A helical minibinder against a Rhizobiaceae PAS domain

The starting design is a 92-residue minibinder that lays its fourth helix across a PAS domain-containing protein from Rhizobiaceae, with its second helix alongside. All structures and outcomes here are computed predictions, not experimental measurements.

Target: MKTRTSTEIFRYWQSLCENGRIPSREHLDPGAIRDVLPDVFILEQTDADSGRTMSPRFRLAGTRLCALFVRELRGTGFDTLWSAADMQALNDVTRRVQRAGEPAVIQASGMTGGGERLATELVLLPLTSRSGRLDRIFGSLAPTSRPTWIGAHPLPFLSINHVDFLQRDTPVGDVAVRTTVSRTVTSAQRPTAFHQALSRVMHLSVFDGGKGH

Starting binder: SRSERLREAVSKLSRVVDDPSSSPEEVYWAGRELLRFARYAGLSVSDEELVERLRKAIEKVRERFGGDEDLFDVLFPLYQILNRVEEALRER

Co-folded model of the target and the binder:
């Protein structure tokens, strides 16, 4: 994991995994993650959505997260943040998080209408509801760097660069993630040269100030 | 005016939190409305008073909805408002 936000919410979520069990959303306390709360979201899969193989919807979304897209996200589909080329891959990721109970880390990028590029990191963590079903996702979305233009122009959508699936007990060391690379998700992205250039620039600028606790 | 709408939103939140018959969803929407004004309008009311009212509201919500599955949802906007007001006070 490359951001303090991702590290903090994953460690918090892990602390709630009593006896290796996936936490219920009722165990979450926003006071415990107060510093990163503006980057946090909750997704929900409702009974009406489950019959149509639809993306989960935002139940909650923090203010910094909404500001990246310059719109309110509550009630909208999670898939609306993503390029059309990536929608099937995204749905496979969320489906695996909810069916296998596996955390996911997504490296993603967006580009404004003015050509500004932004690398972001998402974490998707399974939650149960009171029904006992894995029908919630506790997540975060944060940029890996903070260029001066951030928030001045909306991101229209994100593209998937990379997806890692973690285990519930994956150690969160320094700020680097040691994960098993999943091959269940591929991205229909532009050629590798663009992806490598974007990742190099955006990746290096974020970790100067970011430290775990 | 923005000041009047902010004051109305604060009063609505207090009234809804103090009403023992209000649902978690009603309290959530009252907090969400106040968060909307805190994002778009500059804070022009006494920020120290707003902080105290928010802390009291959070305390009451925890008392009323402790153990409720929706407690996180109700507190989510309130903590974001509190963070924004406290940040604004530090910038003065």
């Amino acid at each position: 994991m490359k951001t303090r936000t991702s590290t903090e919410i994953f460690r918090y979520w892990q602390s709630l995994c009593e006896n290796g069990r996936i936490p219920s959303r009722e165990h979450l306390d926003p006071g415990a993650i107060r510093d990163v709360l503006p980057d946090v979201f909750i997704l929900e899969q409702t009974d009406a959505d489950s019959g149509r193989t639809m993306s989960p919807r935002f139940r909650l979304a923090g203010t910094r997260l909404c500001a990246l897209f310059v719109r309110e996200l509550r009630g909208t589909g999670f898939d609306t943040l993503w390029s059309a080329a990536d929608m099937q891959a995204l749905n496979d990721v969320t489906r695996r998080v909810q069916r296998a109970g596996e955390p996911a880390v997504i490296q993603a990028s967006g580009m404004t209408g003015g050509g500004e590029r932004l690398a972001t990191e998402l974490v998707l963590l399974p939650l149960t509801s009171r029904s006992g079903r894995l029908d919630r996702i506790f997540g975060s979305l944060a940029p890996t760097s903070r260029p001066t233009w951030i928030g001045a122009h909306p991101l229209p959508f994100l593209s998937i660069n990379h997806v890692d699936f973690l285990q519930r007990d994956t150690p969160v060391g320094d700020v680097a993630v040691r994960t098993t690379v999943s091959r269940t998700v591929t991205s229909a992205q532009r050629p590798t040269a663009f992806h490598q250039a974007l990742s190099r620039v955006m990746h290096l600028s974020v970790f100067d100030g970011g430290k775990g606790h | 005016s923005r000041s009047e709408r902010l004051r109305e939103a604060v009063s609505k939140l207090s009234r809804v939190v103090d009403d023992p018959s209000s649902s978690p969803e009603e309290v959530y929407w009252a907090g969400r409305e106040l968060l909307r004004f805190a994002r778009y309008a500059g804070l022009s009311v006494s920020d120290e008073e707003l902080v105290e009212r928010l802390r009291k509201a959070i305390e009451k919500v925890r008392e009323r909805f402790g153990g409720d599955e929706d407690l996180f949802d109700v507190l989510f906007p309130l903590y974001q408002i509190l963070n924004r007001v406290e940040e604004a006070l530090r910038e003065r």

On helix 4, binder Phe72 and Phe76 rest on a largely hydrophobic target surface that includes Pro30, Ile33, Leu37, Val40, Ile42 and Leu60. Binder Glu69, Asp70 and Asp73 face the target's Arg25, Arg59 and Arg130, while the helix's far end meets target Arg34. Helix 2 covers target Thr63, Glu72 and Arg74. Each design is built from, and compared with, the best so far, called the reference.

The E69Q, D73N variant looks like a worse binder than the reference in the prediction. Binder Glu69 bridges to target Arg130, which Gln69 only grazes. Asn73 hydrogen-bonds to target Arg25 but lacks Asp73's salt bridges to Arg25 and Arg59. Removing negative charge beside these arginines is the likely cost.

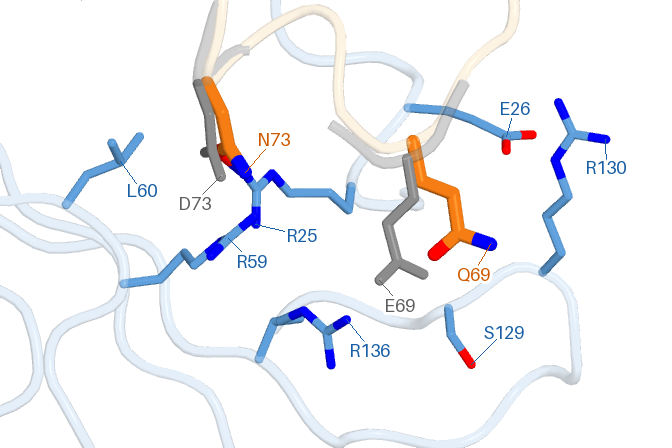
E69Q and D73N near target Arg25, Arg59 and Arg130, with the old binder overlaid on the new pose, old side chains gray, new ones orange and target residues blue. Only one of the repeated predictions is pictured each time, with dashes for its possible hydrogen bonds; the text goes by what most predictions agree on, which may be fewer bonds.

Y79D with N83D appears to impair predicted binding. Binder Asp79 gains a salt bridge to target Arg34 but loses the tyrosine's contact with Gly31, and Asp83 lacks the asparagine's hydrogen bonds to Arg34. Extra charge apparently does not repay the lost packing and bonding.

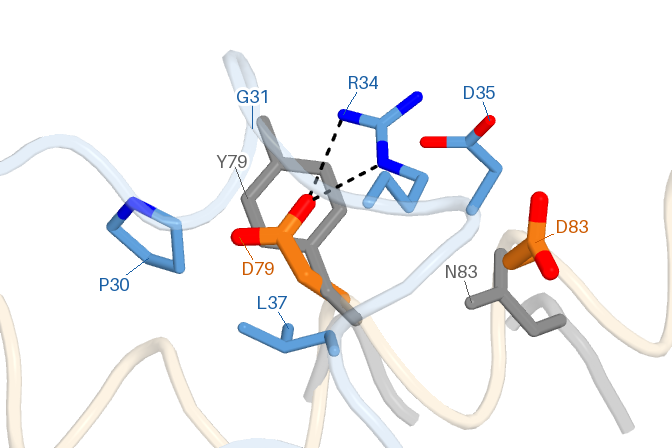
Y79D and N83D beside target Pro30, Gly31 and Arg34.

With L35R, F76L, L82A and E86L, computed affinity comes out far behind, and the binder cannot be placed reliably. In the reference, Leu35 lies against target Thr63, Phe76 fills the hydrophobic patch, and Leu82 and Glu86 engage target Arg34. Any of these substitutions could be responsible.

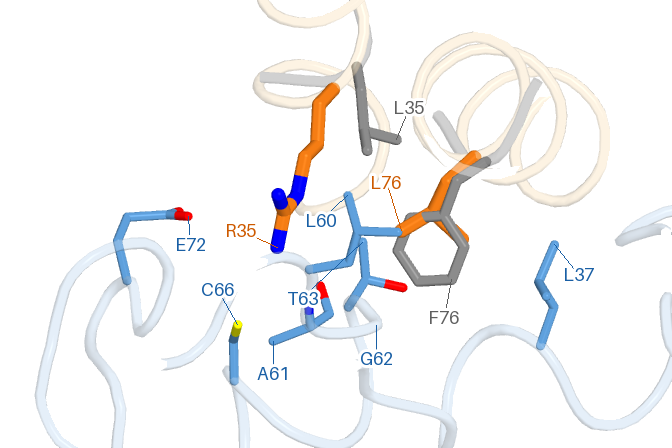
F76L and L35R, overlaid on the earlier pose, near target Leu37, Leu60 and Thr63.

The modelled interaction suffers with F76T and N83D. Binder Phe76 spans target Leu37, Val40, Leu60, Ala61 and Gly62, whereas the small threonine reaches only the leucines. Asp83 trades hydrogen bonds to target Arg34 for a salt bridge. Binder Glu69 and Asp70 also gain salt bridges, but probably not enough to offset an underfilled patch.

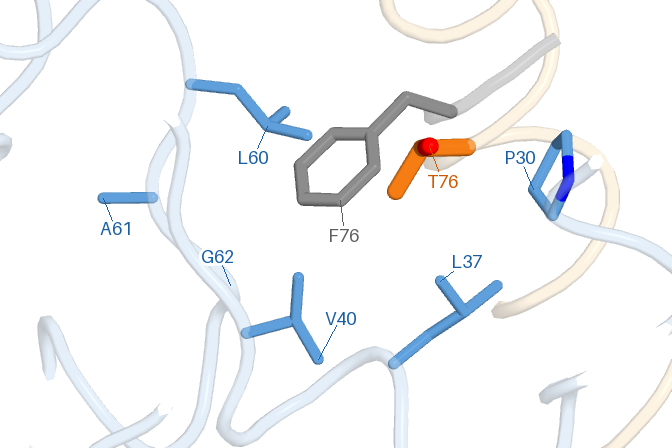
F76T against target Leu37, Val40 and Leu60.

The Q80Y, E86Q variant looks like a far worse binder in the model. Tyr80 shifts toward target Pro38 and still hydrogen-bonds to Thr63, but gives up the glutamine's contact with Leu37. Neutral Gln86 loses the salt bridge to target Arg34, and binder Leu82 and Asn83 also lose contacts there, suggesting that this end of the helix loosens.

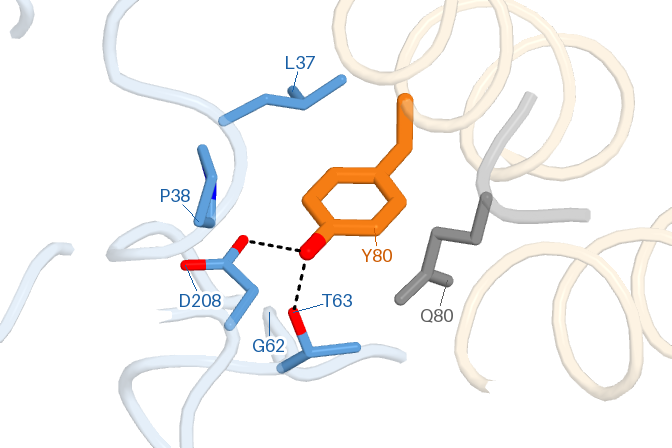
Q80Y among target Leu37, Pro38 and Thr63.

Together, Y28F, L71V, N83L and E87D appear to improve predicted binding, and this design becomes the reference. Phe28 stays against target Leu60 and Arg74 without the tyrosine's hydrogen bond. Leu83 abandons target Arg34 for Pro38, a nonpolar partner suited to leucine. Positions 71 and 87 make no lasting target contact before or after. Elsewhere, binder Asp70 adds bridges to target Arg59 and Arg136, and Glu69 takes over from Asp73 at Arg25. No single change can be credited.

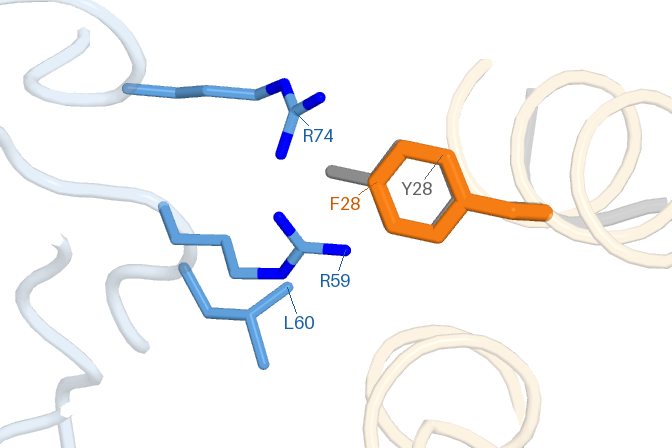
Y28F beside target Arg59, Leu60 and Arg74.

For R32N, E69S, Y79V and L83N, computed affinity comes out behind the new reference. Asn32 loses the salt bridge to target Glu72, and Ser69 keeps only a neutral hold on target Arg25, letting go of Arg130. Val79 exchanges target Gly31 for Leu37, while Asn83 returns from Pro38 to Arg34. The binder also shifts, blurring the individual effects.

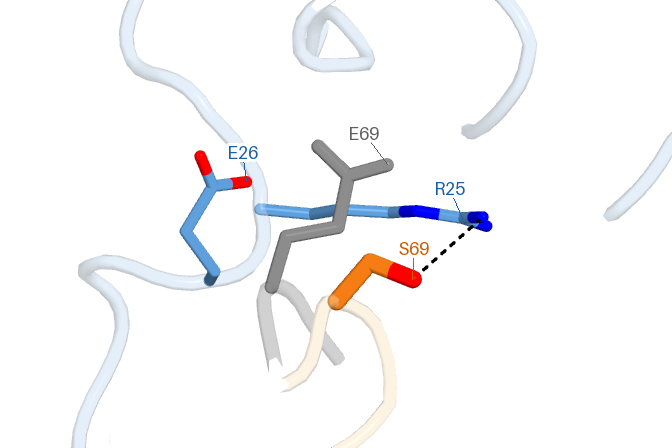
E69S near target Arg25 and Glu26, with the old binder overlaid on the new pose.

The predicted interaction suffers badly with R55Y, R62Y, L75M and L83M. Tyr55 finds a new contact at target Met202, but Tyr62 forfeits the arginine's salt bridge to target Asp29. Met75 only skims target Pro30, where leucine sat firmly, and Met83 keeps Pro38 while adding Asp35. The pose moves, bringing binder Glu69 near the like-charged target Glu26, which may add to the penalty.

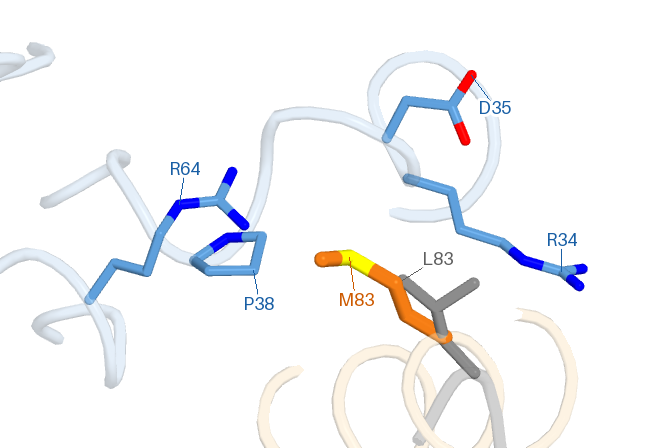
L83M near target Asp35 and Pro38, with the old binder overlaid on the new pose.

The D73Y, L75F variant looks like a far worse binder computationally, with no dependable pose. Tyrosine cannot replace Asp73's salt bridge to target Arg59, and phenylalanine is bulkier than the leucine resting on target Pro30. Lost charge and crowding are both plausible causes.

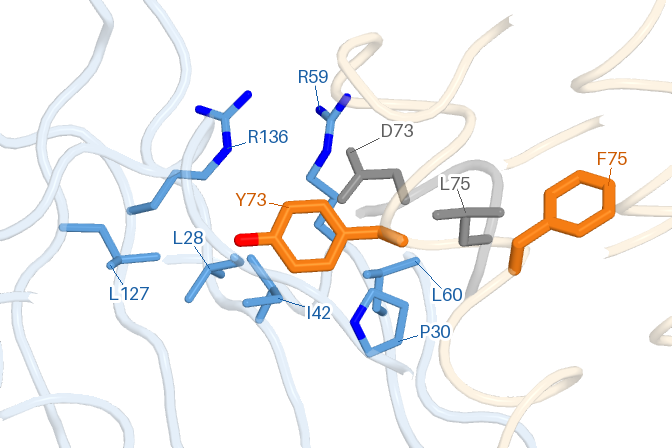
D73Y and L75F, overlaid on the earlier pose, near target Pro30, Arg59 and Leu60.

R39L, R62K, E69Y and E86D appear to impair predicted binding severely, again leaving the placement uncertain. The original residues form salt bridges to target Glu72, Asp29, Arg25 and Arg34, respectively. Leu39 and Tyr69 remove charge, while Lys62 and Asp86 keep it with less reach, so several anchors may weaken together.

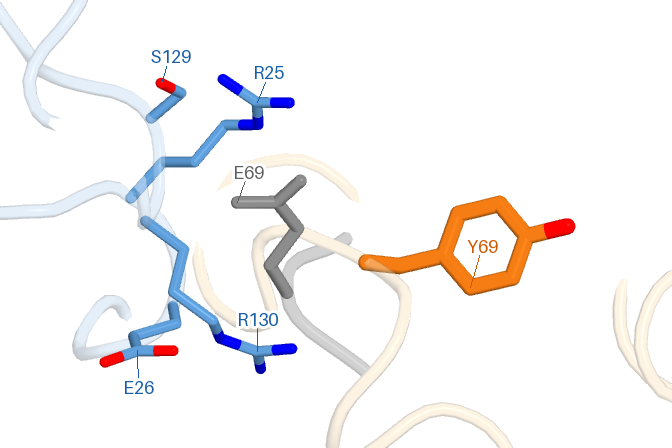
E69Y, overlaid on the earlier pose, near target Arg25 and Arg130.

With E69D and F76M, computed affinity comes out far behind, and no trustworthy pose emerges. Both changes sound conservative. However, aspartate may be too short to span target Arg25 and Arg130 as Glu69 does, and flexible methionine lacks the flat ring that Phe76 lays on the hydrophobic patch.

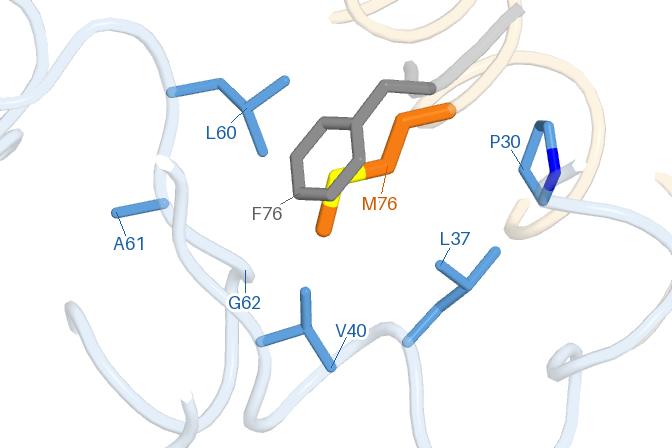
F76M near target Leu37, Val40 and Leu60.

The modelled interaction is essentially unaffected by Y40H and D68E, so the reference stands. His40 drops the tyrosine's hydrogen bond to target Glu72, and Glu68, like the aspartate, only brushes the target around Arg130. Both positions seem peripheral.

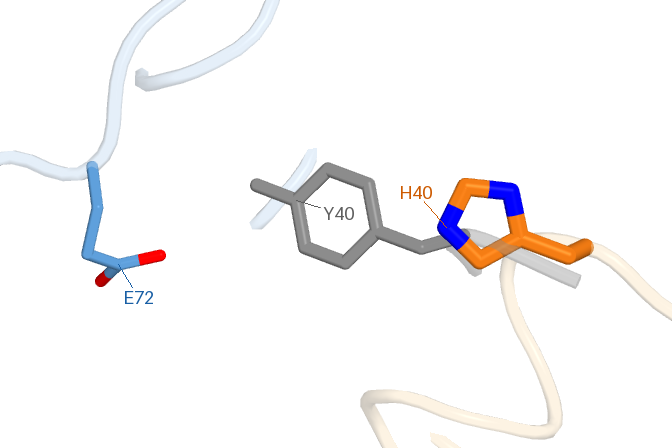
Y40H near target Glu72.

The E69K, L75Y variant looks like a far worse binder in the prediction, and its position is unresolved. Lys69 would put positive charge where glutamate meets target Arg25 and Arg130, inviting repulsion. Tyr75 would bring a large ring to leucine's place on target Pro30.

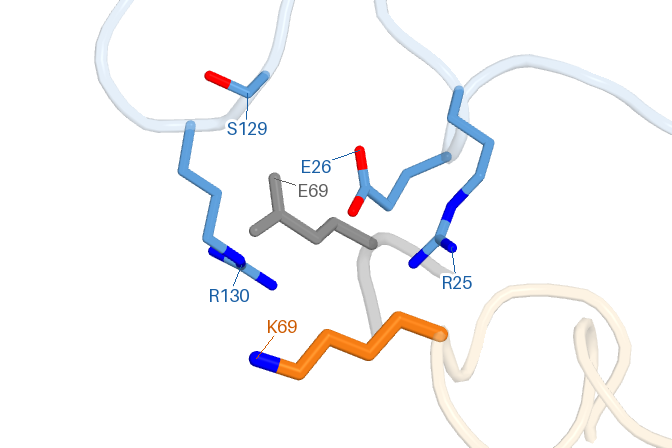
E69K near target Arg25 and Arg130.

R32D with R39M appears to improve predicted binding, making this the new reference. Both arginines bridged to target Glu72, but Arg32 also lay close to target Arg74. Asp32 makes no steady contact, Met39 settles against target Thr63 and Leu198, and binder Arg36 takes over Glu72. Less repulsion and added nonpolar packing could explain the gain. Still, R32N and R39L removed the same charges in poorer designs, so the substitutes or their accompanying changes evidently matter.

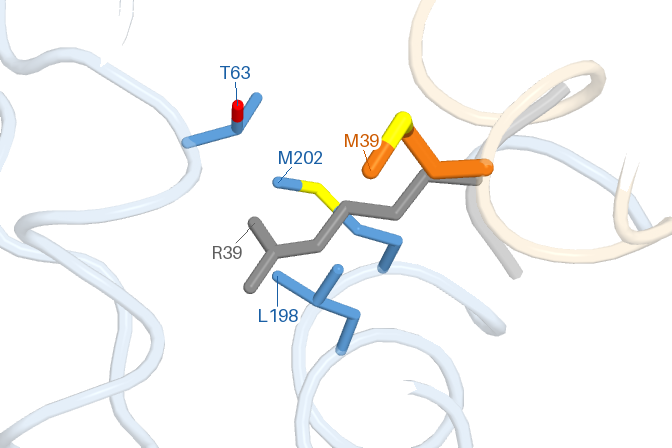
R39M near target Thr63 and Leu198, with the old binder overlaid on the new pose.

For S11D and R84S, computed affinity comes out about even, and neither change is kept. Binder position 11 stays clear of the target, and Ser84 loses only the arginine's glancing contact with target His195.

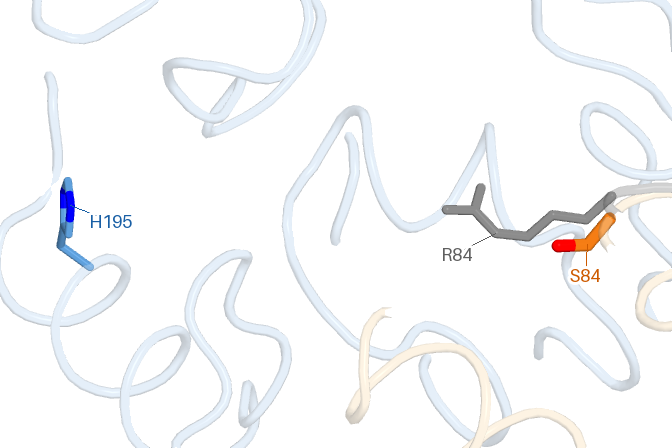
R84S near target His195.

The modelled interaction benefits from A38V and S46A, and both are kept. Neither position, in helix 2 or the following loop, holds a contact with the target before or after. The contacts do not explain this gain, though an effect on the binder's own fold is possible.

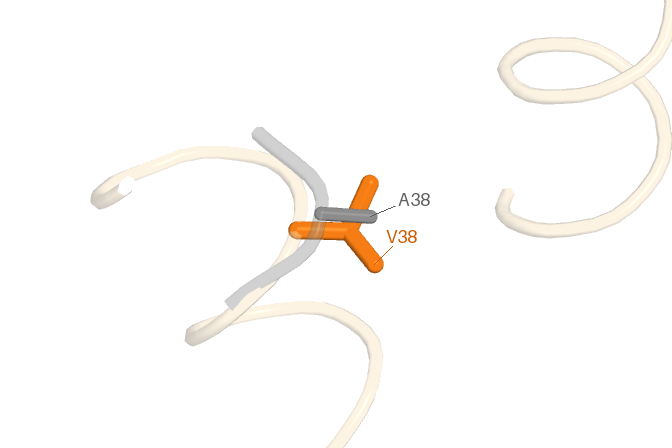
A38V, with no target residue close enough to be drawn.

That design is the best overall, predicted to bind far better than the start, with a confidently modelled interface. It carries Y28F, R32D, A38V, R39M, S46A, L71V, N83L and E87D.

Final binder: SRSERLREAVSKLSRVVDDPSSSPEEVFWAGDELLRFVMYAGLSVADEELVERLRKAIEKVRERFGGDEDVFDVLFPLYQILLRVEDALRER

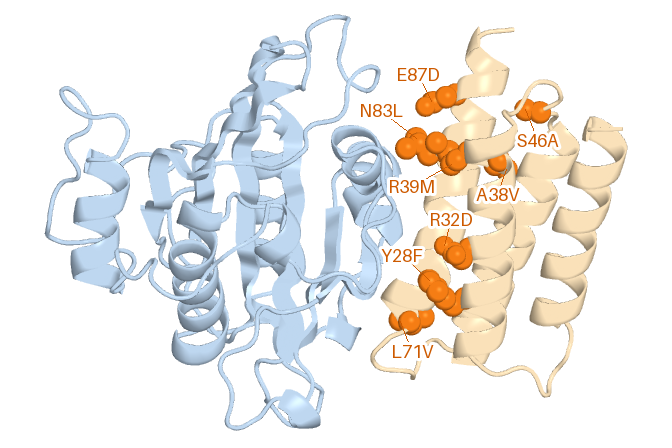
The whole final complex, with the target pale blue, the binder pale orange and side chains that differ from the start as orange spheres.

The predictions favor a hydrophobic center ringed by matched charges, though changes always came in groups and individual preferences remain inferences. In the center, that means binder Phe72 (never varied) and Phe76 on the target's nonpolar patch, Leu75 and Tyr79 on Pro30, Gln80 at Leu37 and Thr63, and Leu83 on Pro38. Around it, they favor acidic Glu69, Asp70 and Asp73 toward the target's arginine cluster, Glu86 toward Arg34, and Arg62 toward Asp29. On helix 2, they favor Phe28 against target Leu60 and Arg74, Leu35 and Met39 against Thr63, and Arg36 pairing with Glu72, with aspartate at binder position 32.

The predictions argue against replacing the ring at binder position 76, putting aromatics at 75, or neutralizing the acids at 69, 73 and 86. Even keeping the charge may not suffice, since every design that shortened Glu69 or Glu86 fared worse.